The starting design was a nanobody directed against a peptidase M56 domain-containing protein from Polaromonas.

Target sequence: MIISTKLIPRGFSAFCLWPFIFVRPEFRSDTALIEHELVHYREQAWITPVWVILYLVSRKFRLAAEVRAYTRQIEVGGVTREQAAHALMSYRLGISYGKAMQELA

Starting nanobody: QVQLVESGGGLVQAGGSLRLSCAASGISISDYEMAWYRQDPGKQRALVARIDDDGDTYYDDSVKGRFTISRDNAKNTVHLQMNSLKPEDTAVYYCNALTLDYKVFYWGQGTQVTVSS

Residues are numbered sequentially along each chain, without an antibody numbering scheme. All structures and effects described here are computational predictions, and none was checked by experiment.

CDR3 supplied most of the initial interface. Its L100 and D101 lay along the target's G11–A14 segment, K103 formed a salt bridge with target E37, and V104 rested against target F27 and L33. Binder Y102, F105 and W107, with framework residues Y37 and Q44, met the largely helical stretch from target V79 to Y97. Each round introduced swaps into the parent sequence, the best nanobody up to that point, and was judged against it.

In round 1, Y32→R + D54→T was predicted to improve binding greatly. In CDR1, Y32 had grazed target F27, whereas R32 grazed G11. In CDR2, D54 had lacked a stable partner, and T54 lay at the edge of target R92. Elsewhere, binder E33 gained hydrogen bonds to target H86 and S90, and Y37 gained packing against Q83, while Q44 lost it against E82. The benefit may therefore have been indirect, and it could not be assigned to either swap. Both entered the parent sequence.

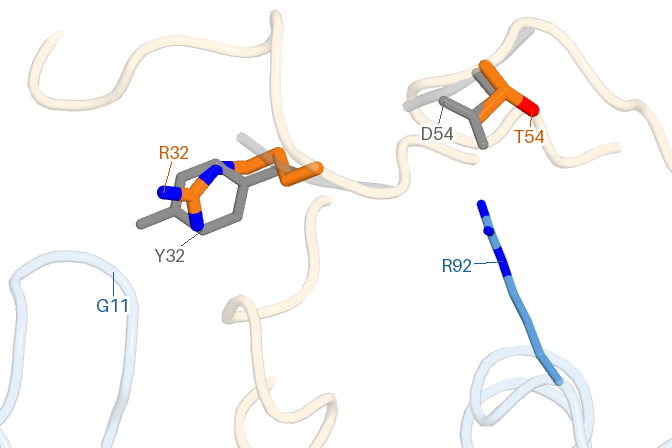
Y32→R + D54→T near target G11 and R92, with the old binder laid onto the new pose, old side chains in gray, new ones in orange and target residues in blue. Each close-up shows one of several predicted models, with close polar atoms joined by dashes; the text counts only contacts that most of the models share.

Round 2 tested Y58→I in CDR2, and the predicted effect was strongly negative. The tyrosine had packed against target M89 and Y97, but isoleucine kept no lasting contact. Binder R50 gained a hydrogen bond to target S90, while E33 lost its bonds to H86 and S90, and Y37 its bond to H86. The broad ring probably helped seat this whole face of the nanobody, and Y58 was retained.

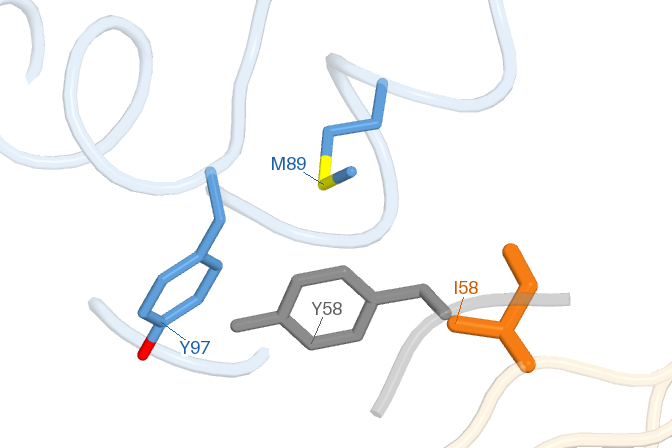
Y58→I beside target M89 and Y97.

D101→N, in round 3, was predicted to destabilize the complex substantially. Asparagine preserved this CDR3 position's hydrogen bonds to target S13, A14 and Y91, but no longer packed against S13. Binder R50 also lost packing with target M89, and F105 with A87. Because a charged carboxylate generally accepts stronger hydrogen bonds than an amide, similar geometry may have concealed weaker interactions. The aspartate stayed.

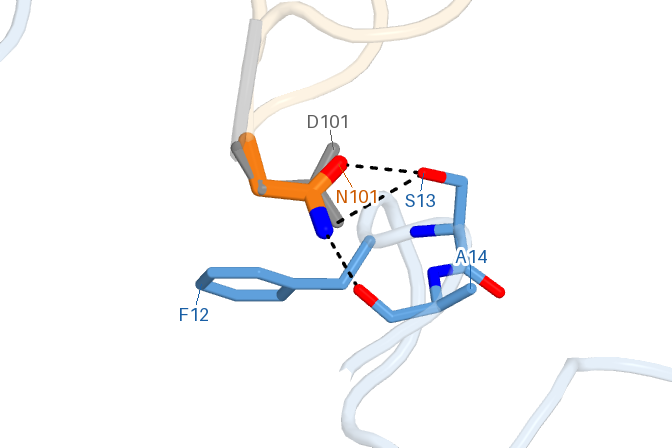
D101→N with target F12, S13 and A14.

In round 4, the CDR2 swap R50→L was predicted to be highly deleterious. Arginine had lain against target H86 and M89, whereas leucine reached only M89. The longer side chain and its flat guanidinium group were presumably better suited to covering the histidine, so R50 remained.

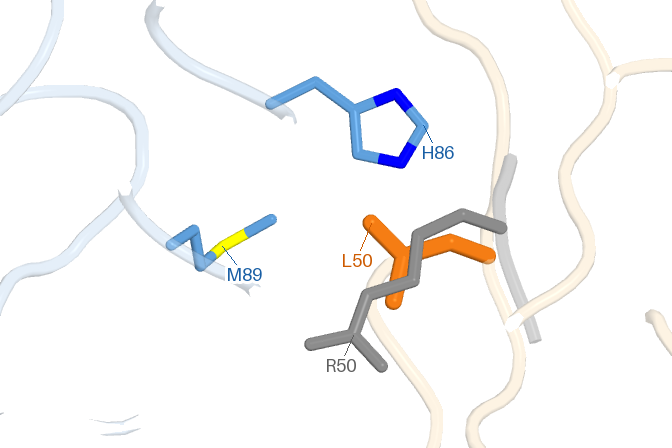
R50→L next to target H86 and M89.

Round 5 combined D52→N + D101→V, which was predicted to impair binding severely. The variant could not be placed reliably on the target, leaving its contacts unknown. In the parent sequence, D52 in CDR2 formed a salt bridge with target R92, and D101 hydrogen-bonded to S13 and A14. Asparagine lacks the charge for the former role and valine the polar side chain for the latter, so either could have been responsible. Neither was adopted.

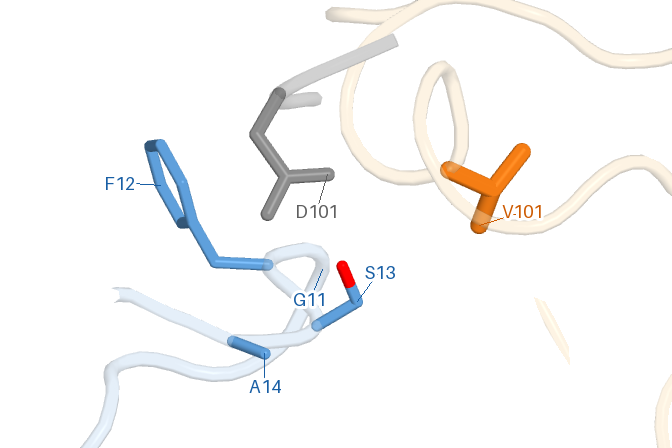
D101→V near target G11–A14, with the variant laid onto the earlier design's pose.

For E33→D + L100→R, in round 6, the predicted effect was positive. In CDR1, the shorter D33 kept the hydrogen bonds to target H86 and S90, although it no longer packed against H86. R100 preserved leucine's backbone pairing with target G11 and its packing on G11 and F12, and added a hydrogen bond to the R10 backbone. That bond offered a plausible explanation, but the swaps were not separated. Both were carried forward.

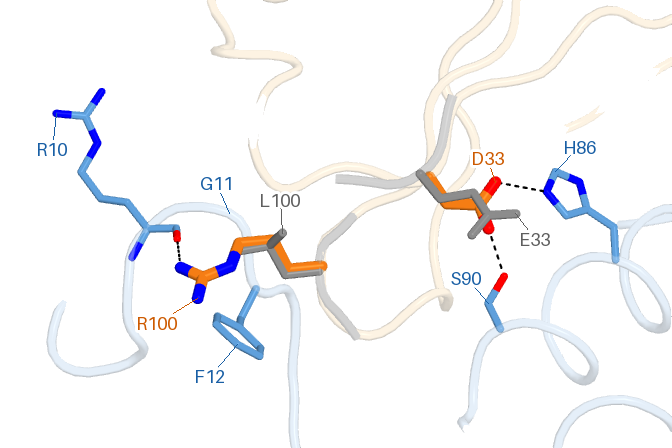
E33→D + L100→R with target R10, G11, F12, H86 and S90.

Y58→V, in round 7, was predicted to weaken binding sharply. Valine still touched target M89 but missed Y97. Binder D33 lost its hydrogen bond to target H86, Y37 its packing on Q83, and L47 its backbone bond to E82. As with isoleucine, a smaller branched side chain seemed unable to span the surface covered by tyrosine, and the parent sequence was unchanged.

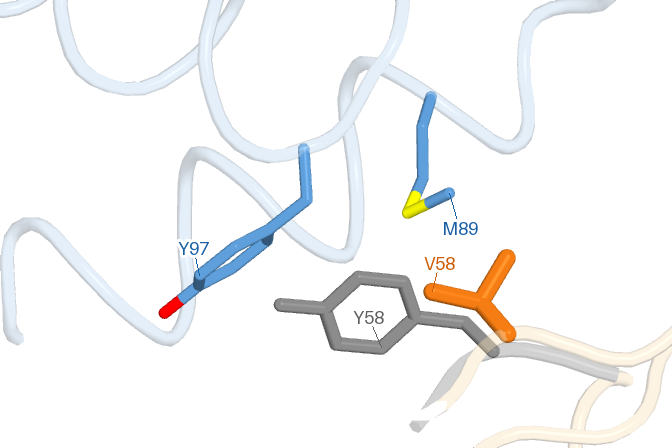
Y58→V beside target M89 and Y97.

Round 8 introduced L98→T in CDR3, with a large negative predicted effect. Leucine had packed on target H86, whereas the smaller, more polar threonine found no steady partner. Hydrogen bonds from binder D33 to target H86 and S90, and from Y37 to H86, also disappeared. This suggested that L98 supported the surrounding polar network, and it was kept.

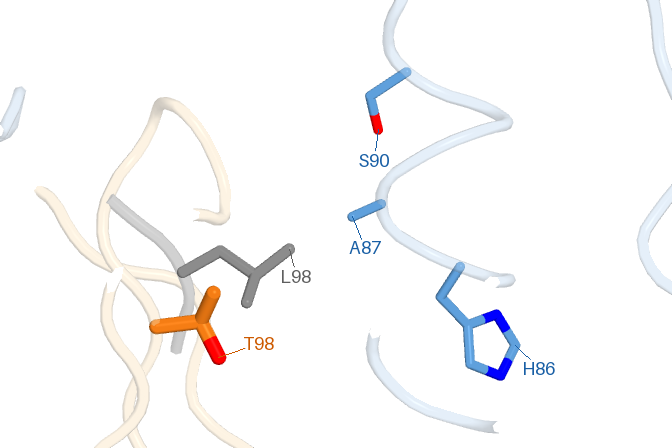
L98→T near target H86, A87 and S90.

In round 9, D101→V + K103→D was predicted to be strongly destabilizing, and no dependable binding pose emerged. K103 had packed against target L33 and H36, hydrogen-bonded to the A14 backbone and paired with E37. An aspartate there would be expected to repel E37, while valine would remove the side-chain hydrogen bonds of binder D101. Their separate contributions were unresolved, and both were discarded.

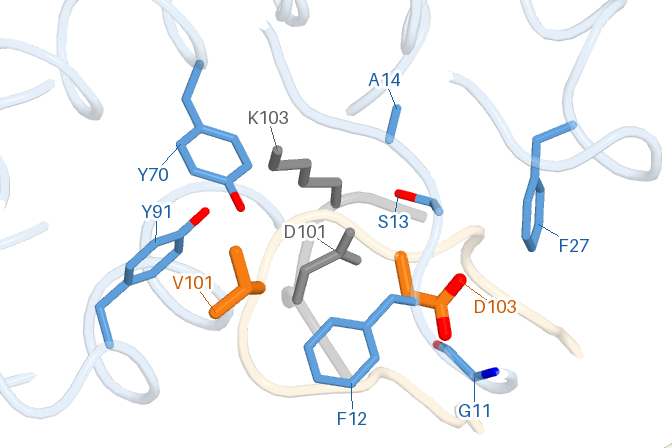
D101→V + K103→D among target G11–A14, F27, Y70 and Y91, with the variant laid onto the earlier design's pose.

Round 10 made the reversions R32→Y + R100→L, which were predicted to impair binding markedly. Either residue at position 32 only brushed target G11. L100 retained the contacts with target G11 and F12 but lacked the bond to the R10 backbone; binder T99 also lost packing with target F27, and F105 with A87. The result was consistent with a useful role for R100, without excluding one for R32. Both arginines stayed.

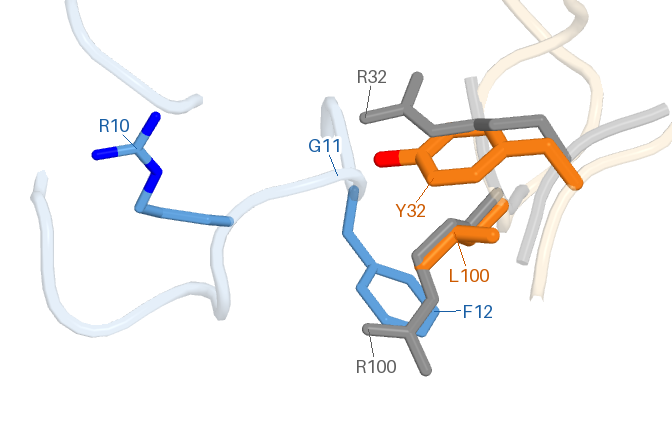
R32→Y + R100→L near target R10, G11 and F12.

L98→H, in round 11, was predicted to be very deleterious. Like threonine, histidine failed to maintain leucine's contact with target H86. In the framework, Q44 lost contact with target T80, and L47 lost its backbone bond to E82 and its packing on H86. Added bulk was apparently no substitute for leucine's shape and nonpolar surface, and the swap was dropped.

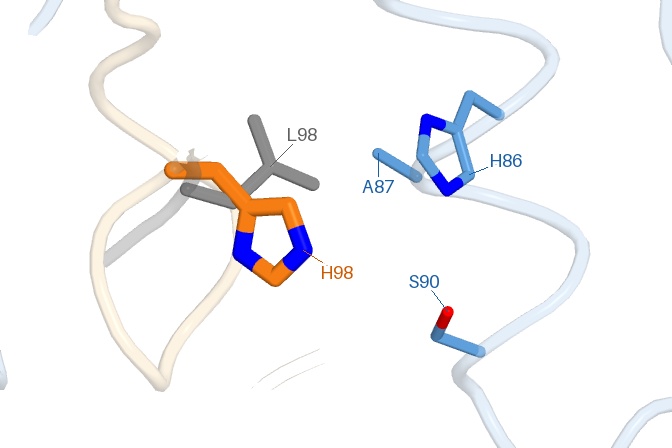
L98→H near target H86, A87 and S90.

In round 12, V104→P was predicted to destabilize the complex severely. Valine had fitted against the hydrophobic target residues F27 and L33, but the position of the proline variant on the target was uncertain. Proline restricts the backbone and removes an amide hydrogen, which may have distorted CDR3 next to K103. V104 was retained.

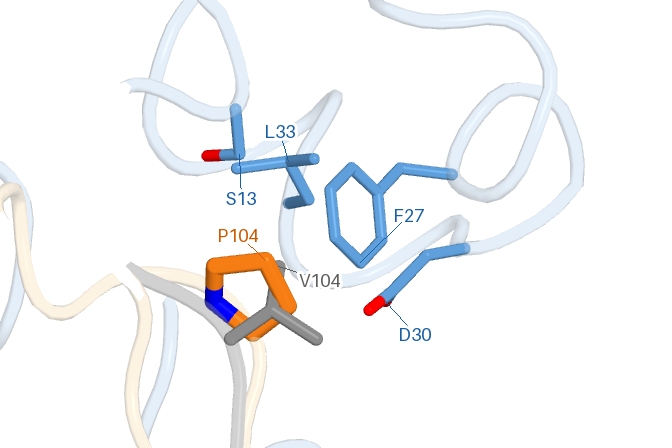
V104→P with target S13, F27, D30 and L33.

Round 13 tested Y102→F, which was predicted to be beneficial. Phenylalanine kept the packing against target A87, S90 and Y91 and the backbone hydrogen bond to Y70, giving up only tyrosine's bond to the S90 backbone. No new contact accounted for the gain, although the hydroxyl may have cost more to bury than its bond repaid. F102 joined the parent sequence.

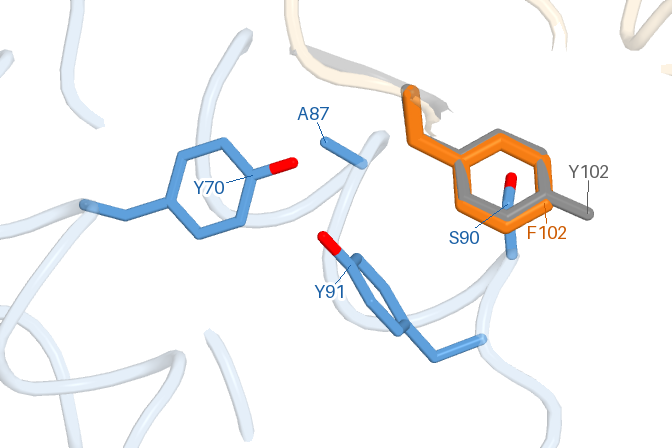
Y102→F among target Y70, A87, S90 and Y91.

With L98→R + T99→I, in round 14, the predicted effect was strongly negative. L98 had rested on target H86 and T99 on F27, but the variant yielded no trustworthy pose for comparison. A charged residue at 98 may have shared the difficulty of the earlier polar replacements, though I99 could also have contributed. Neither swap was kept.

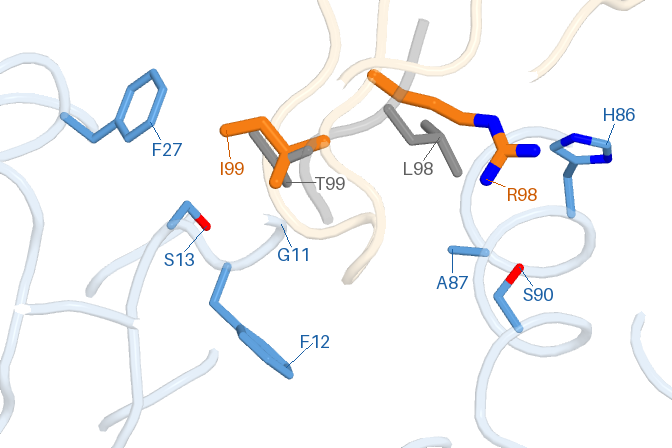
L98→R + T99→I with target G11–S13, F27, H86, A87 and S90.

T54→A + R100→G, in round 15, was predicted to impair binding. Position 54 stayed in marginal contact with target R92. Glycine preserved the backbone pairing with target G11 but gave up the packing on G11 and F12 and the bond to R10. Binder K103 gained packing with target E37, while Q44 lost it with T80, and T99 with F27. Removal of the arginine side chain seemed the likelier cause, though it was not isolated, and the pair was rejected.

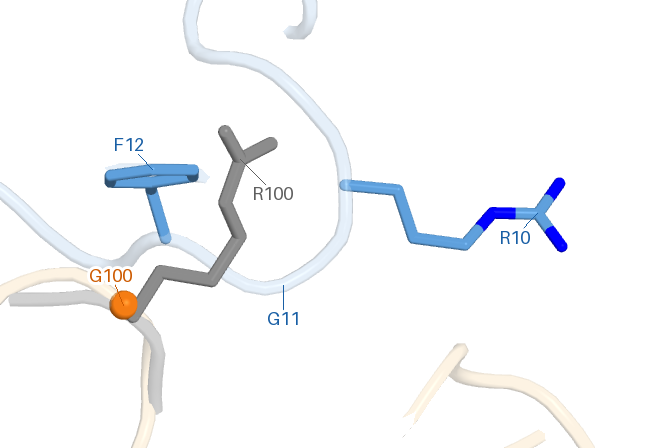
R100→G beside target R10, G11 and F12.

In round 16, D33→N + D52→K was predicted to be highly destabilizing. N33 bonded to target S90 but not H86. K52 lost the salt bridge to target R92, which it would be expected to repel, and only skimmed M89 and S90. Binder Y58 and L98 gained packing with target H86 and A87, respectively, but Y37 lost its bond to H86, and L47 its contacts with E82 and Y97. Both aspartates were retained.

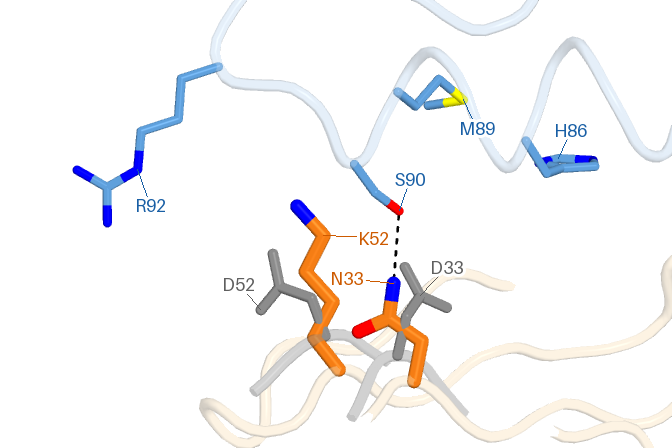
D33→N + D52→K with target H86, M89, S90 and R92.

Round 17 examined D33→N alone, and this too was predicted to impair binding greatly. The hydrogen bond to target S90 survived and that to H86 was again lost, suggesting that the histidine preferred a carboxylate partner. This swap sufficed for a large predicted loss, leaving the contribution of K52 in round 16 uncertain. D33 stayed.

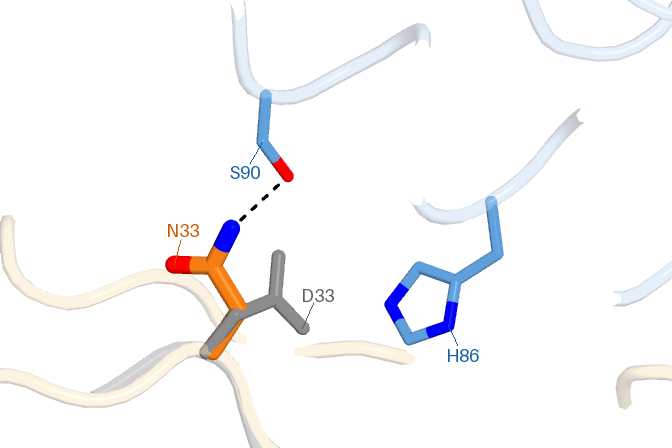
D33→N with target H86 and S90.

The best design overall was that of round 13, carrying Y32→R + E33→D + D54→T + L100→R + Y102→F. It had a confidently modelled interface and was predicted to bind far better than the starting nanobody.

Final nanobody: QVQLVESGGGLVQAGGSLRLSCAASGISISDRDMAWYRQDPGKQRALVARIDDTGDTYYDDSVKGRFTISRDNAKNTVHLQMNSLKPEDTAVYYCNALTRDFKVFYWGQGTQVTVSS

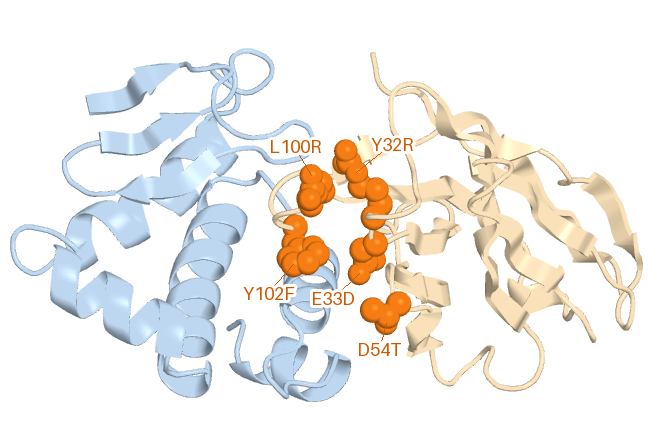
The final complex, with the target in pale blue, the binder in pale orange and side chains that differ from the start as orange spheres.

Overall, the predictions favored a binder that engaged two regions of this target. Along CDR3, they favored aspartate at 101 for target S13 and A14, valine at 104 against F27 and L33, and phenylalanine over tyrosine at 102 against A87, S90 and Y91. Arginine at 100, reaching the target's R10 backbone, and lysine at 103, facing E37, also appeared suitable, although both were varied only in paired swaps.

Around target H86, the predictions favored a carboxylate at binder position 33, arginine at 50 and leucine at 98, with tyrosine at 58 spanning target M89 and Y97. Binder D52 and D53 complemented target R92, though neither was varied alone. The changes to avoid, on these predictions, were amides in place of the acids at 33 and 101, small branched residues at 58, leucine at 50, polar residues at 98, proline at 104 and, probably, like charges opposite target E37 or R92.